Engineer: The target is a Paenibacillaceae protein containing a helix-turn-helix, conjugative transposon-like domain, and the binder is an antibody Fv.

Target sequence, possibly a single domain: MEAQNDPRVVPDDEFLTLLHRAKQNDPEAVLQLIELYKGDILRVSKYIHSPAEDAVSDIILEFLELIKEQEDQDK

Starting antibody: VH: QVQLQQPGAELVRPGASVKLSCKASGYPFVFHYMNWFKQRPDQGLEWIGRIRPVFGLIHYNQKFKDKAILTVDRSSSTAYMQLSSLTSEDSAVYYCTRGLMSGGRPIILEYWGQGTSVTVSS VL: DVVMTQTPLSLPVSLGDQASISCRSSQTLLDSDGNTNLHWYLQKPGQSPKLLIYKVSNRASGVPDRFSGSGSGTDFTLKISRVEAEDLGVYFCSQDLQDPLTFGGGTKLEIK

In silico complex, binder last:
């Protein structure tokens, strides 16, 4: 029987809380967001002509900049 | 409350192009995949592709890679799908949908637009 | 592509009956995390599809407990314990284990 709380499903309210915490520079929230987007980050890194570690770092920095640019309303 | 607004109908001529819109509200638009589906009356749902604005990451069903172009306008929180070289085979209802999780790739499609009926007629 | 096969194509019922819909996938839908990526949707006439059940047996928000899902491997079942008029429409199973996302051909639940 599957668990009552599926750990791979992040409800919208939990995601919004995580996004707000990351915008406030909470390092745990930042790491959790990076983990949520790990698959996408790795996929995008393959289109960058540079060593894999550098490509992933650049994508993570851009991702963090986008988090900081979000308005509190998330228009 | 997550909402995906699509126009109800588009009437187009064979050979033309059409750009379908899906205006999103109630969630942080750039961080979620938007999926697109085609449905004809005698056929099931066909996945066209998905786009995640935050990375500009697009995945197409290979069947549709020469038919559909997915784009977004971040400032208006609107996803677009352009269909080209229209034929009667493109007459269908087209849906935009958003999945349950914003990160990763789970595509459990909880939120659906109301669909746009595209009719291609000469 | 993962082929999703539903039976029956049409399921006439009387209100209050139990209904059972079968879905078979052309390959296992179990992923490396132990999740089975099989979902059920209901499309009522003139409406968009709505999620009913995700990952085999989990009811989506607002879905009554008369809907239940089961199965494993490649064989899956959606059951409705007491059909109500609001349950009528076309039911689809789907997989999102791999691209392209694929749906079954649908099962139309209708009144006898």
């Amino acid at each position: 029987m599957e668990a009552q709380n599926d750990p791979r499903v992040v409800p919208d309210d939990e995601f919004l809380t995580l996004l707000h915490r990351a915008k406030q520079n909470d390092p745990e929230a930042v790491l959790q967001l990076i983990e949520l987007y790990k698959g996408d980050i790795l996929r995008v890194s393959k289109y960058i002509h540079s060593p894999a570690e550098d490509a992933v770092s650049d994508i993570i920095l851009e991702f963090l900049e986008l988090i900081k640019e979000q308005e509190d309303q998330d228009k | 409350q997550v909402q995906l607004q699509q126009p109800g109908a588009e009437l187009v001529r064979p050979g033309a192009s059409v750009k379908l819109s899906c205006k999103a509200s109630g969630y942080p638009f750039v961080f979620h995949y938007m999926n697109w589906f085609k449905q004809r009356p005698d056929q099931g749902l066909e996945w066209i592709g998905r786009i995640r604005p935050v990375f500009g990451l697009i995945h197409y069903n290979q069947k549709f890679k020469d038919k559909a172009i997915l784009t977004v306008d971040r400032s208006s929180s609107t996803a677009y799908m352009q269909l080209s070289s229209l034929t009667s085979e493109d007459s269908a209802v087209y849906y935009c949908t958003r999945g349950l999780m914003s990160g990763g790739r789970p595509i459990i499609l909880e939120y659906w637009g109301q669909g746009t009926s595209v009719t291609v007629s000469s | 592509d993962v082929v999703m096969t539903q039976t029956p194509l049409s399921l006439p019922v009387s209100l209050g009956d139990q209904a059972s819909i079968s879905c078979r996938s052309s390959q296992t839908l179990l992923d490396s995390d132990g999740n089975t990526n099989l979902h059920w949707y209901l499309q009522k006439p003139g409406q968009s599809p709505k999620l009913l059940i995700y990952k085999v047996s989990n009811r989506a928000s607002g879905v009554p407990d008369r809907f239940s899902g089961s199965g494993s491997g490649t064989d899956f079942t959606l059951k409705i314990s007491r059909v109500e008029a609001e349950d009528l429409g076309v039911y689809f199973c789907s997989q999102d284990l791999q691209d392209p996302l694929t749906f079954g051909g649908g099962t139309k639940l209708e009144i006898k």

Where is the site?

Analyst: It spans a largely hydrophobic helical surface, including F15, Y37 and F63, and the target's N-terminal loop. The structures and binding effects I describe, however plausible, are computed rather than measured. Antibody residues are marked heavy or light, and the rest are the target's. Numbering is sequential along each chain.

Engineer: In CDR-H2, heavy V54 rests against F63 and L66, and heavy L57 against D40, R43 and V44. Is heavy V54H/L57Y expected to increase affinity?

Analyst: No; a large decrease is expected. The variant has no reliable placement on the target. Polar histidine may suit its hydrophobic neighbours poorly, or tyrosine may be too bulky, but this step cannot separate the two.

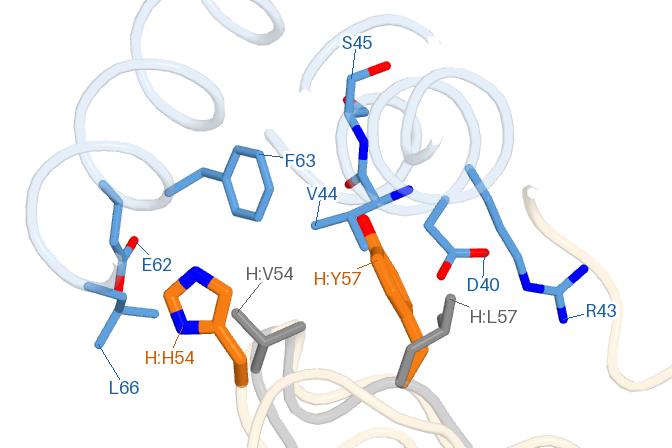
Heavy V54H/L57Y laid onto the earlier pose, with old side chains gray, new ones orange, and target residues including D40, V44, F63 and L66 blue. Each close-up shows one of several predicted models, with close polar atoms joined by dashes; some don't hold up in repeat predictions, and the text doesn't count them.

Engineer: Heavy F31 in CDR-H1 sits among F15, L19, Y37, F63, I67 and Q70, with a backbone hydrogen bond to Y37. Light Y54, in the framework, has no consistent contact. Would heavy F31Q with light Y54F be expected to raise or lower binding?

Analyst: Lower it, most likely, and sharply. No dependable pose emerges. The likelier cause is putting polar glutamine where an aromatic ring fills a hydrophobic pocket, though neither substitution is isolated.

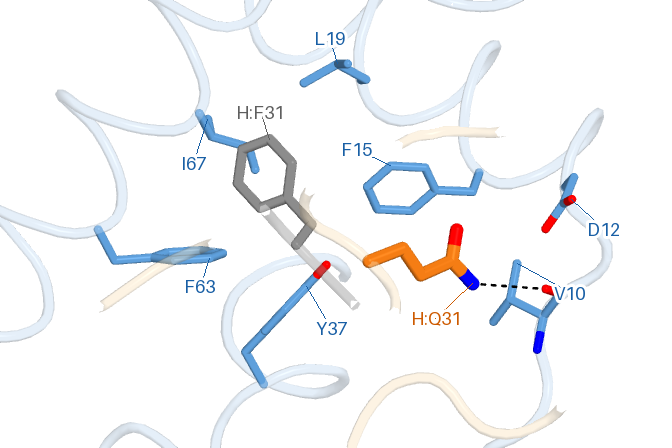
Heavy F31Q with target residues including F15, L19, Y37 and F63.

Engineer: Heavy V30, also in CDR-H1, only grazes Q70. Does heavy V30I reduce modelled binding?

Analyst: No, it is predicted to increase it. Isoleucine lies against L66, so its extra carbon plausibly extends the hydrophobic contact. Elsewhere, heavy M101 gains a backbone-to-backbone hydrogen bond with V10. This becomes the working design, the basis for further substitutions until something outperforms it.

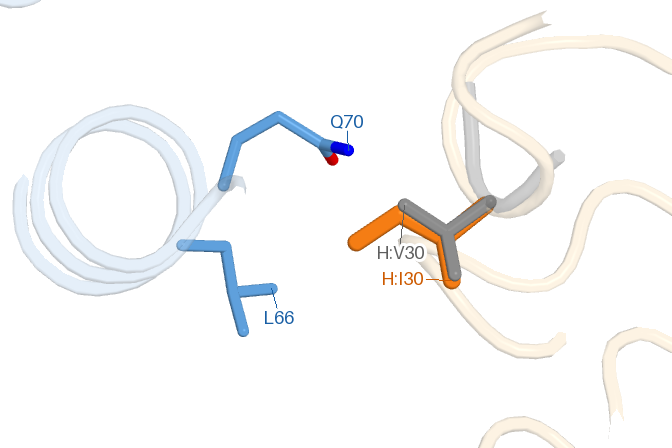
Heavy V30I with target L66 and Q70.

Engineer: Light Y54 still has no regular partner on the target. Is light Y54H expected to increase affinity?

Analyst: No; essentially no change is expected. Histidine finds no partner either, which probably explains the indifference. The tyrosine stays.

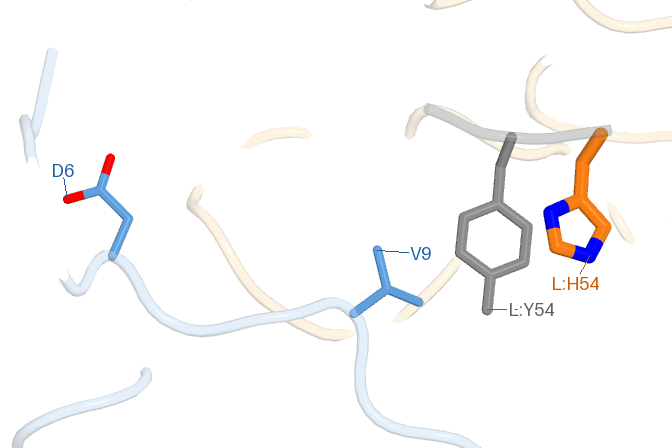
Light Y54H with target D6 and V9.

Engineer: In CDR-H3, neither heavy G99 nor heavy R105 holds a contact. Relative to the working design, would heavy G99E/R105G be expected to raise or lower binding?

Analyst: Raise it, most likely. The glutamate makes no lasting contact and the glycine just brushes R8, but their neighbours engage. The backbone of heavy G104 hydrogen-bonds to R8, heavy P106 meets D6, and heavy I108 meets V9. Removing a bulky positive side chain near R8 may let the loops settle together, although either substitution could be responsible. Both are carried forward.

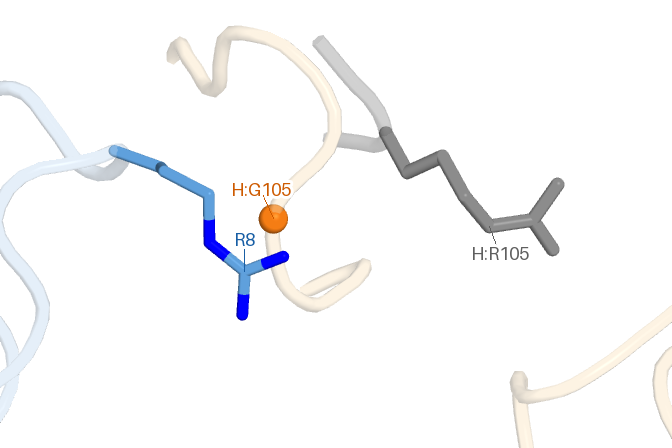
Heavy R105G with target R8, the old binder laid onto the new pose.

Engineer: Heavy F55 in CDR-H2 nestles among Y37, D40, I41, V44, I59 and F63, and heavy I108 touches V9. Light N35 in CDR-L1 skims D6 and R8, while light S61 in CDR-L2 skims M1 and E2. Does heavy F55D/I108T with light N35K/S61G reduce computed binding?

Analyst: Yes, predicted binding falls steeply, so none is kept. The pose is too uncertain to read contacts from. Aspartate would put a negative charge in a hydrophobic pocket beside D40, making it the leading suspect of the four.

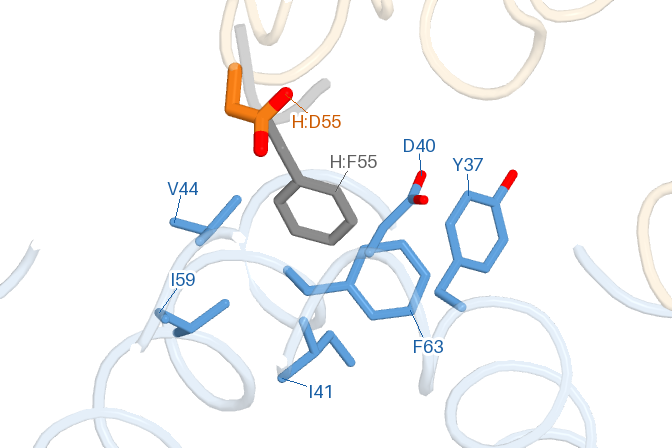
Heavy F55D laid onto the earlier pose, with target Y37, D40, I41, V44, I59 and F63.

Engineer: Heavy F31 occupies its pocket between F15, Y37 and F63, and heavy R52 in CDR-H2 leans on Y37 and forms a salt bridge with D40. Light Y54 now touches A3, and light K55 in CDR-L2 pairs with the charge of D6. Is heavy F31I/R52E with light Y54F/K55R expected to increase affinity?

Analyst: No; a large decrease is expected, and the working design stands. There is no trustworthy pose. Glutamate could repel D40 and isoleucine could underfill the pocket, but their individual effects are unresolved.

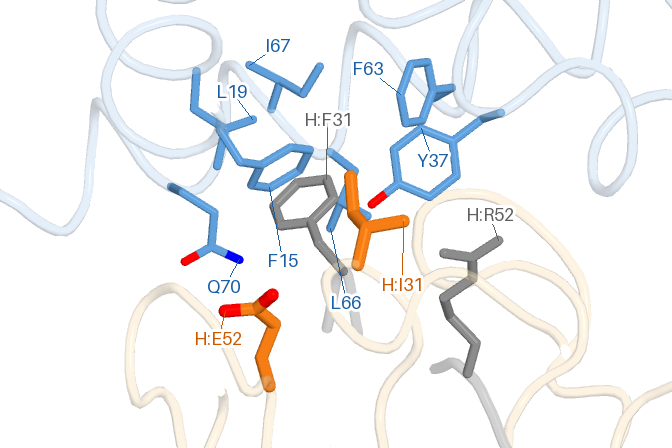
Heavy F31I/R52E with target residues including F15, Y37, F63 and I67.

Engineer: In CDR-H3, heavy M101 has its backbone bond with V10 and touches V10, F15 and Y37. Heavy S102 has only glancing contact with R8, V9 and L36. Would heavy M101L/S102T be predicted to raise or lower binding?

Analyst: Neither; it would likely leave predicted binding about unchanged. Leucine keeps the bond and trades Y37 for L36, while threonine settles against V9. However, heavy L100 loses V9, and heavy G103 and G104 lose backbone bonds to R8. Gains and losses may cancel, and the pair is not adopted.

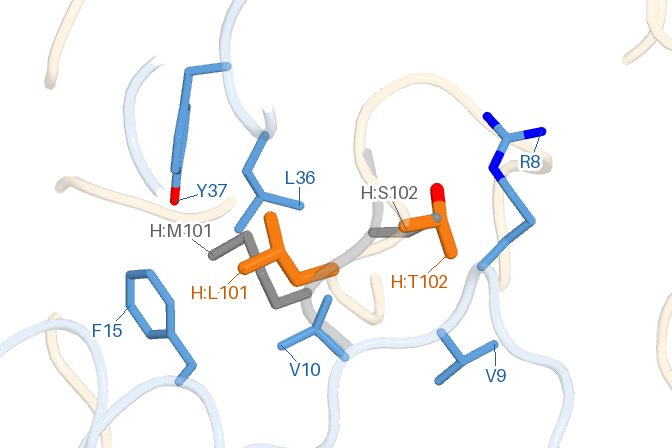
Heavy M101L/S102T with target R8, V9, V10, F15, L36 and Y37.

Engineer: So heavy M101 still lies against V10, F15 and Y37. Light L101, in CDR-L3, makes no stable contact. Does heavy M101L with light L101P reduce predicted binding?

Analyst: No, modelled binding holds. Leucine reproduces methionine's contacts, backbone bond included, and the proline does not engage the target, so the interface probably changes little. Neither is retained here.

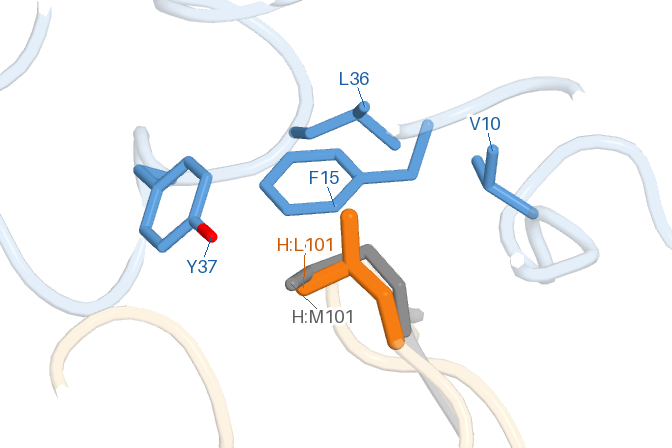
Heavy M101L with target V10, F15, L36 and Y37.

Engineer: Heavy L100 touches V9 and P11, and heavy M101 has the same partners as before. Heavy P53 in CDR-H2 and heavy I107 in CDR-H3 lack persistent contacts. Is heavy P53A/L100N/M101L/I107V expected to increase affinity?

Analyst: Yes, an increase is expected. Heavy L101 keeps the V10 backbone bond and touches F15, while the other new residues have no regular partners. Heavy S102 gains V9, but heavy H32 loses F15, heavy F55 loses V44, and heavy Y33 loses a hydrogen bond to D40. These contacts do not explain the improvement. All four substitutions enter the working design.

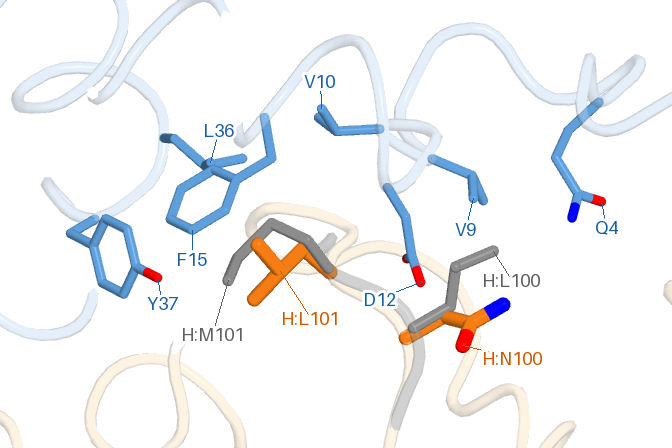
Heavy L100N/M101L with target residues including V9, V10, D12 and F15.

Engineer: Heavy R52 meets Y37 and bridges to D40, heavy L57 touches D40, and heavy L101 holds V10 and F15. Heavy E110 in CDR-H3 sits near E2, another negative charge. Would heavy R52S/L57I/L101F/E110L be expected to raise or lower binding?

Analyst: Lower it, most likely, by a wide margin. Isoleucine reaches D40, R43 and V44, and phenylalanine keeps the backbone bond while moving from F15 to L36 and Y37. The like-charge pairing disappears, and heavy H32 and Y33 regain their partners. Serine, however, holds neither Y37 nor D40. Losing the salt bridge may outweigh the gains, though the other substitutions could contribute. The set is dropped.

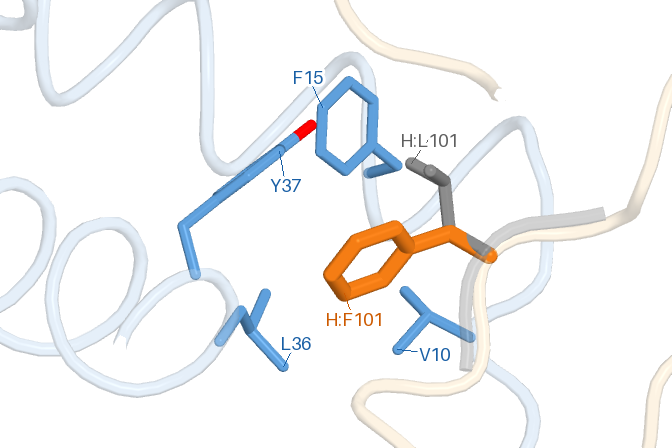
Heavy L101F with target V10, F15, L36 and Y37.

Engineer: Heavy L101 therefore keeps its V10 bond and F15 contact. Does the lone reversion, heavy L101M, reduce modelled binding?

Analyst: No, binding is predicted to hold. Methionine preserves both and adds packing against V10, L36 and Y37, while heavy F31 loses its packing against Y37. Leucine stays, but this suggests that the earlier gain owes more to heavy P53A/L100N/I107V, in some combination.

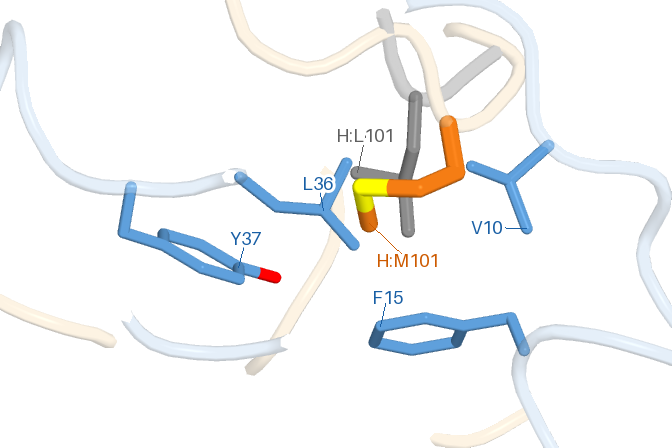
Heavy L101M with target V10, F15, L36 and Y37.

Engineer: Heavy F55 contacts Y37, D40, I41, I59 and F63. R8 has a backbone hydrogen bond from heavy G104 and a salt bridge with light D33 in CDR-L1. Heavy L109 in CDR-H3 has no settled contact. Is heavy F55V/G104R/L109P with light D33N expected to increase affinity?

Analyst: No; a large decrease is expected, so none is adopted. The pose shifts, and valine reaches only D40 and V44. Arginine lies against R8 and pairs with its backbone, while asparagine gives up the salt bridge for a hydrogen bond to D6. Heavy V54 gains Y37, but heavy L101 loses V10 and F15, and heavy S102 loses V9. An underfilled pocket, a lost charge pair and a distorted CDR-H3 are all plausible causes.

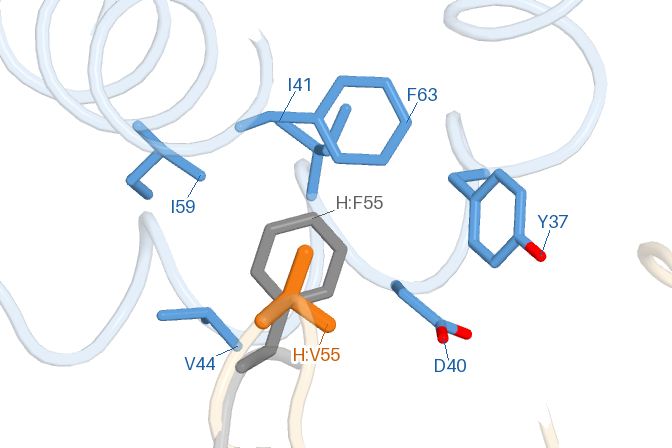
Heavy F55V with target Y37, D40, I41, V44, I59 and F63.

Engineer: Heavy R52 still rests on Y37 and pairs with D40. Would heavy R52Y alone be predicted to raise or lower binding?

Analyst: Lower it, most likely, and greatly. Tyrosine touches both residues, and heavy H32 and F55 recover F15 and V44 respectively, but the salt bridge is gone. Packing apparently cannot replace the positive charge, which also fits the poor predictions for the variants carrying glutamate or serine here. Arginine stays.

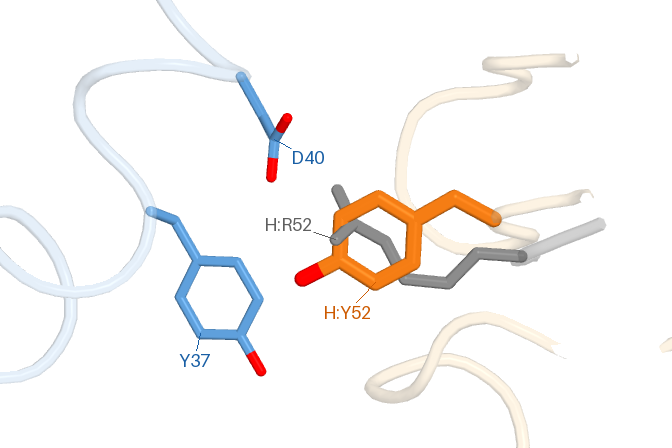
Heavy R52Y with target Y37 and D40.

Engineer: Back at heavy L101, with its V10 backbone bond and F15 contact, does heavy L101V reduce predicted binding?

Analyst: No, computed binding holds. Valine keeps the bond and touches V10, F15 and L36, and heavy F31 picks up L66. A backbone bond needs no particular side chain, which may be why methionine, leucine and valine fare alike. The working design keeps leucine.

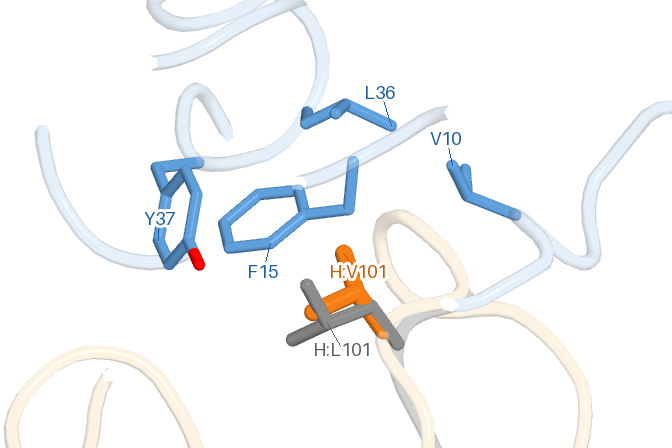
Heavy L101V with target V10, F15, L36 and Y37.

Engineer: Heavy P106 in CDR-H3 lies against D6 and V9. Is heavy P106E expected to increase affinity?

Analyst: No; little change is expected. Glutamate exchanges those contacts for a salt bridge with R8, perhaps an even trade. Proline remains.

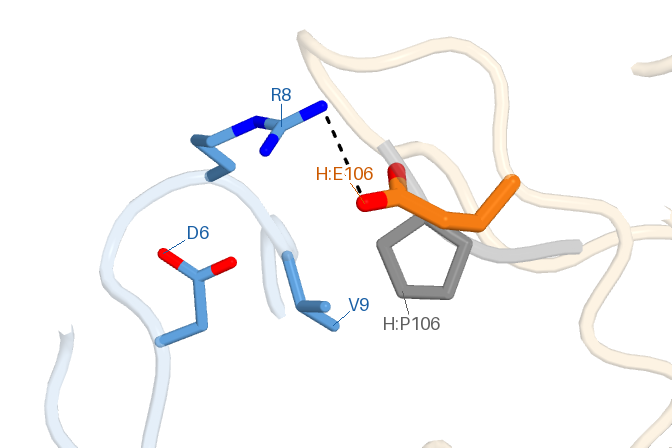
Heavy P106E with target D6, R8 and V9.

Engineer: Which design comes out best overall?

Analyst: The one carrying heavy V30I/P53A/G99E/L100N/M101L/R105G/I107V, with the light chain unchanged. It is predicted to bind far better than the starting antibody, and its interface is modelled with confidence.

Final sequence: VH: QVQLQQPGAELVRPGASVKLSCKASGYPFIFHYMNWFKQRPDQGLEWIGRIRAVFGLIHYNQKFKDKAILTVDRSSSTAYMQLSSLTSEDSAVYYCTRENLSGGGPVILEYWGQGTSVTVSS VL: DVVMTQTPLSLPVSLGDQASISCRSSQTLLDSDGNTNLHWYLQKPGQSPKLLIYKVSNRASGVPDRFSGSGSGTDFTLKISRVEAEDLGVYFCSQDLQDPLTFGGGTKLEIK

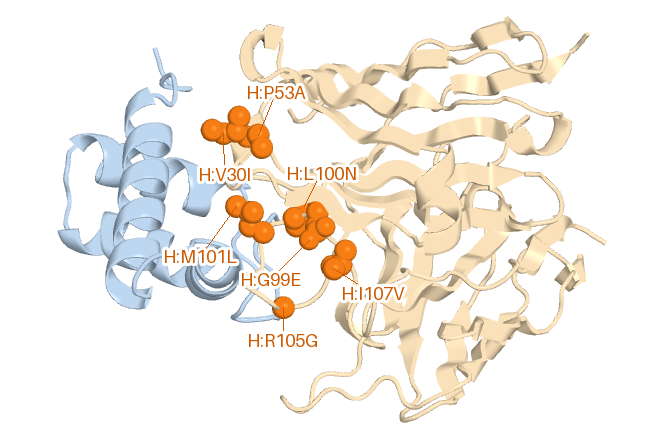
The whole final complex, with the target pale blue, the binder pale orange, and side chains that differ from the start as orange spheres.

Engineer: What does this target want from a binder?

Analyst: On the helices, the predictions favor large hydrophobic rings at heavy 31 and 55, isoleucine at heavy 30 to reach L66, and arginine at heavy 52 facing D40. Heavy P28, V54 and L57 supply surrounding packing, and heavy R98 pairs with D12.

Along the N-terminal loop, they favor a CDR-H3 that makes backbone hydrogen bonds to V10 and R8, with methionine, leucine or valine at heavy 101 and possibly a small residue at heavy 105. Light D33 and K55 add charges complementary to R8 and D6.

They argue most directly against losing the positive charge at heavy 52. They also disfavor smaller or polar replacements for either phenylalanine, though that evidence comes only from combined substitutions. Extra contacts alone are no assurance of better predicted binding.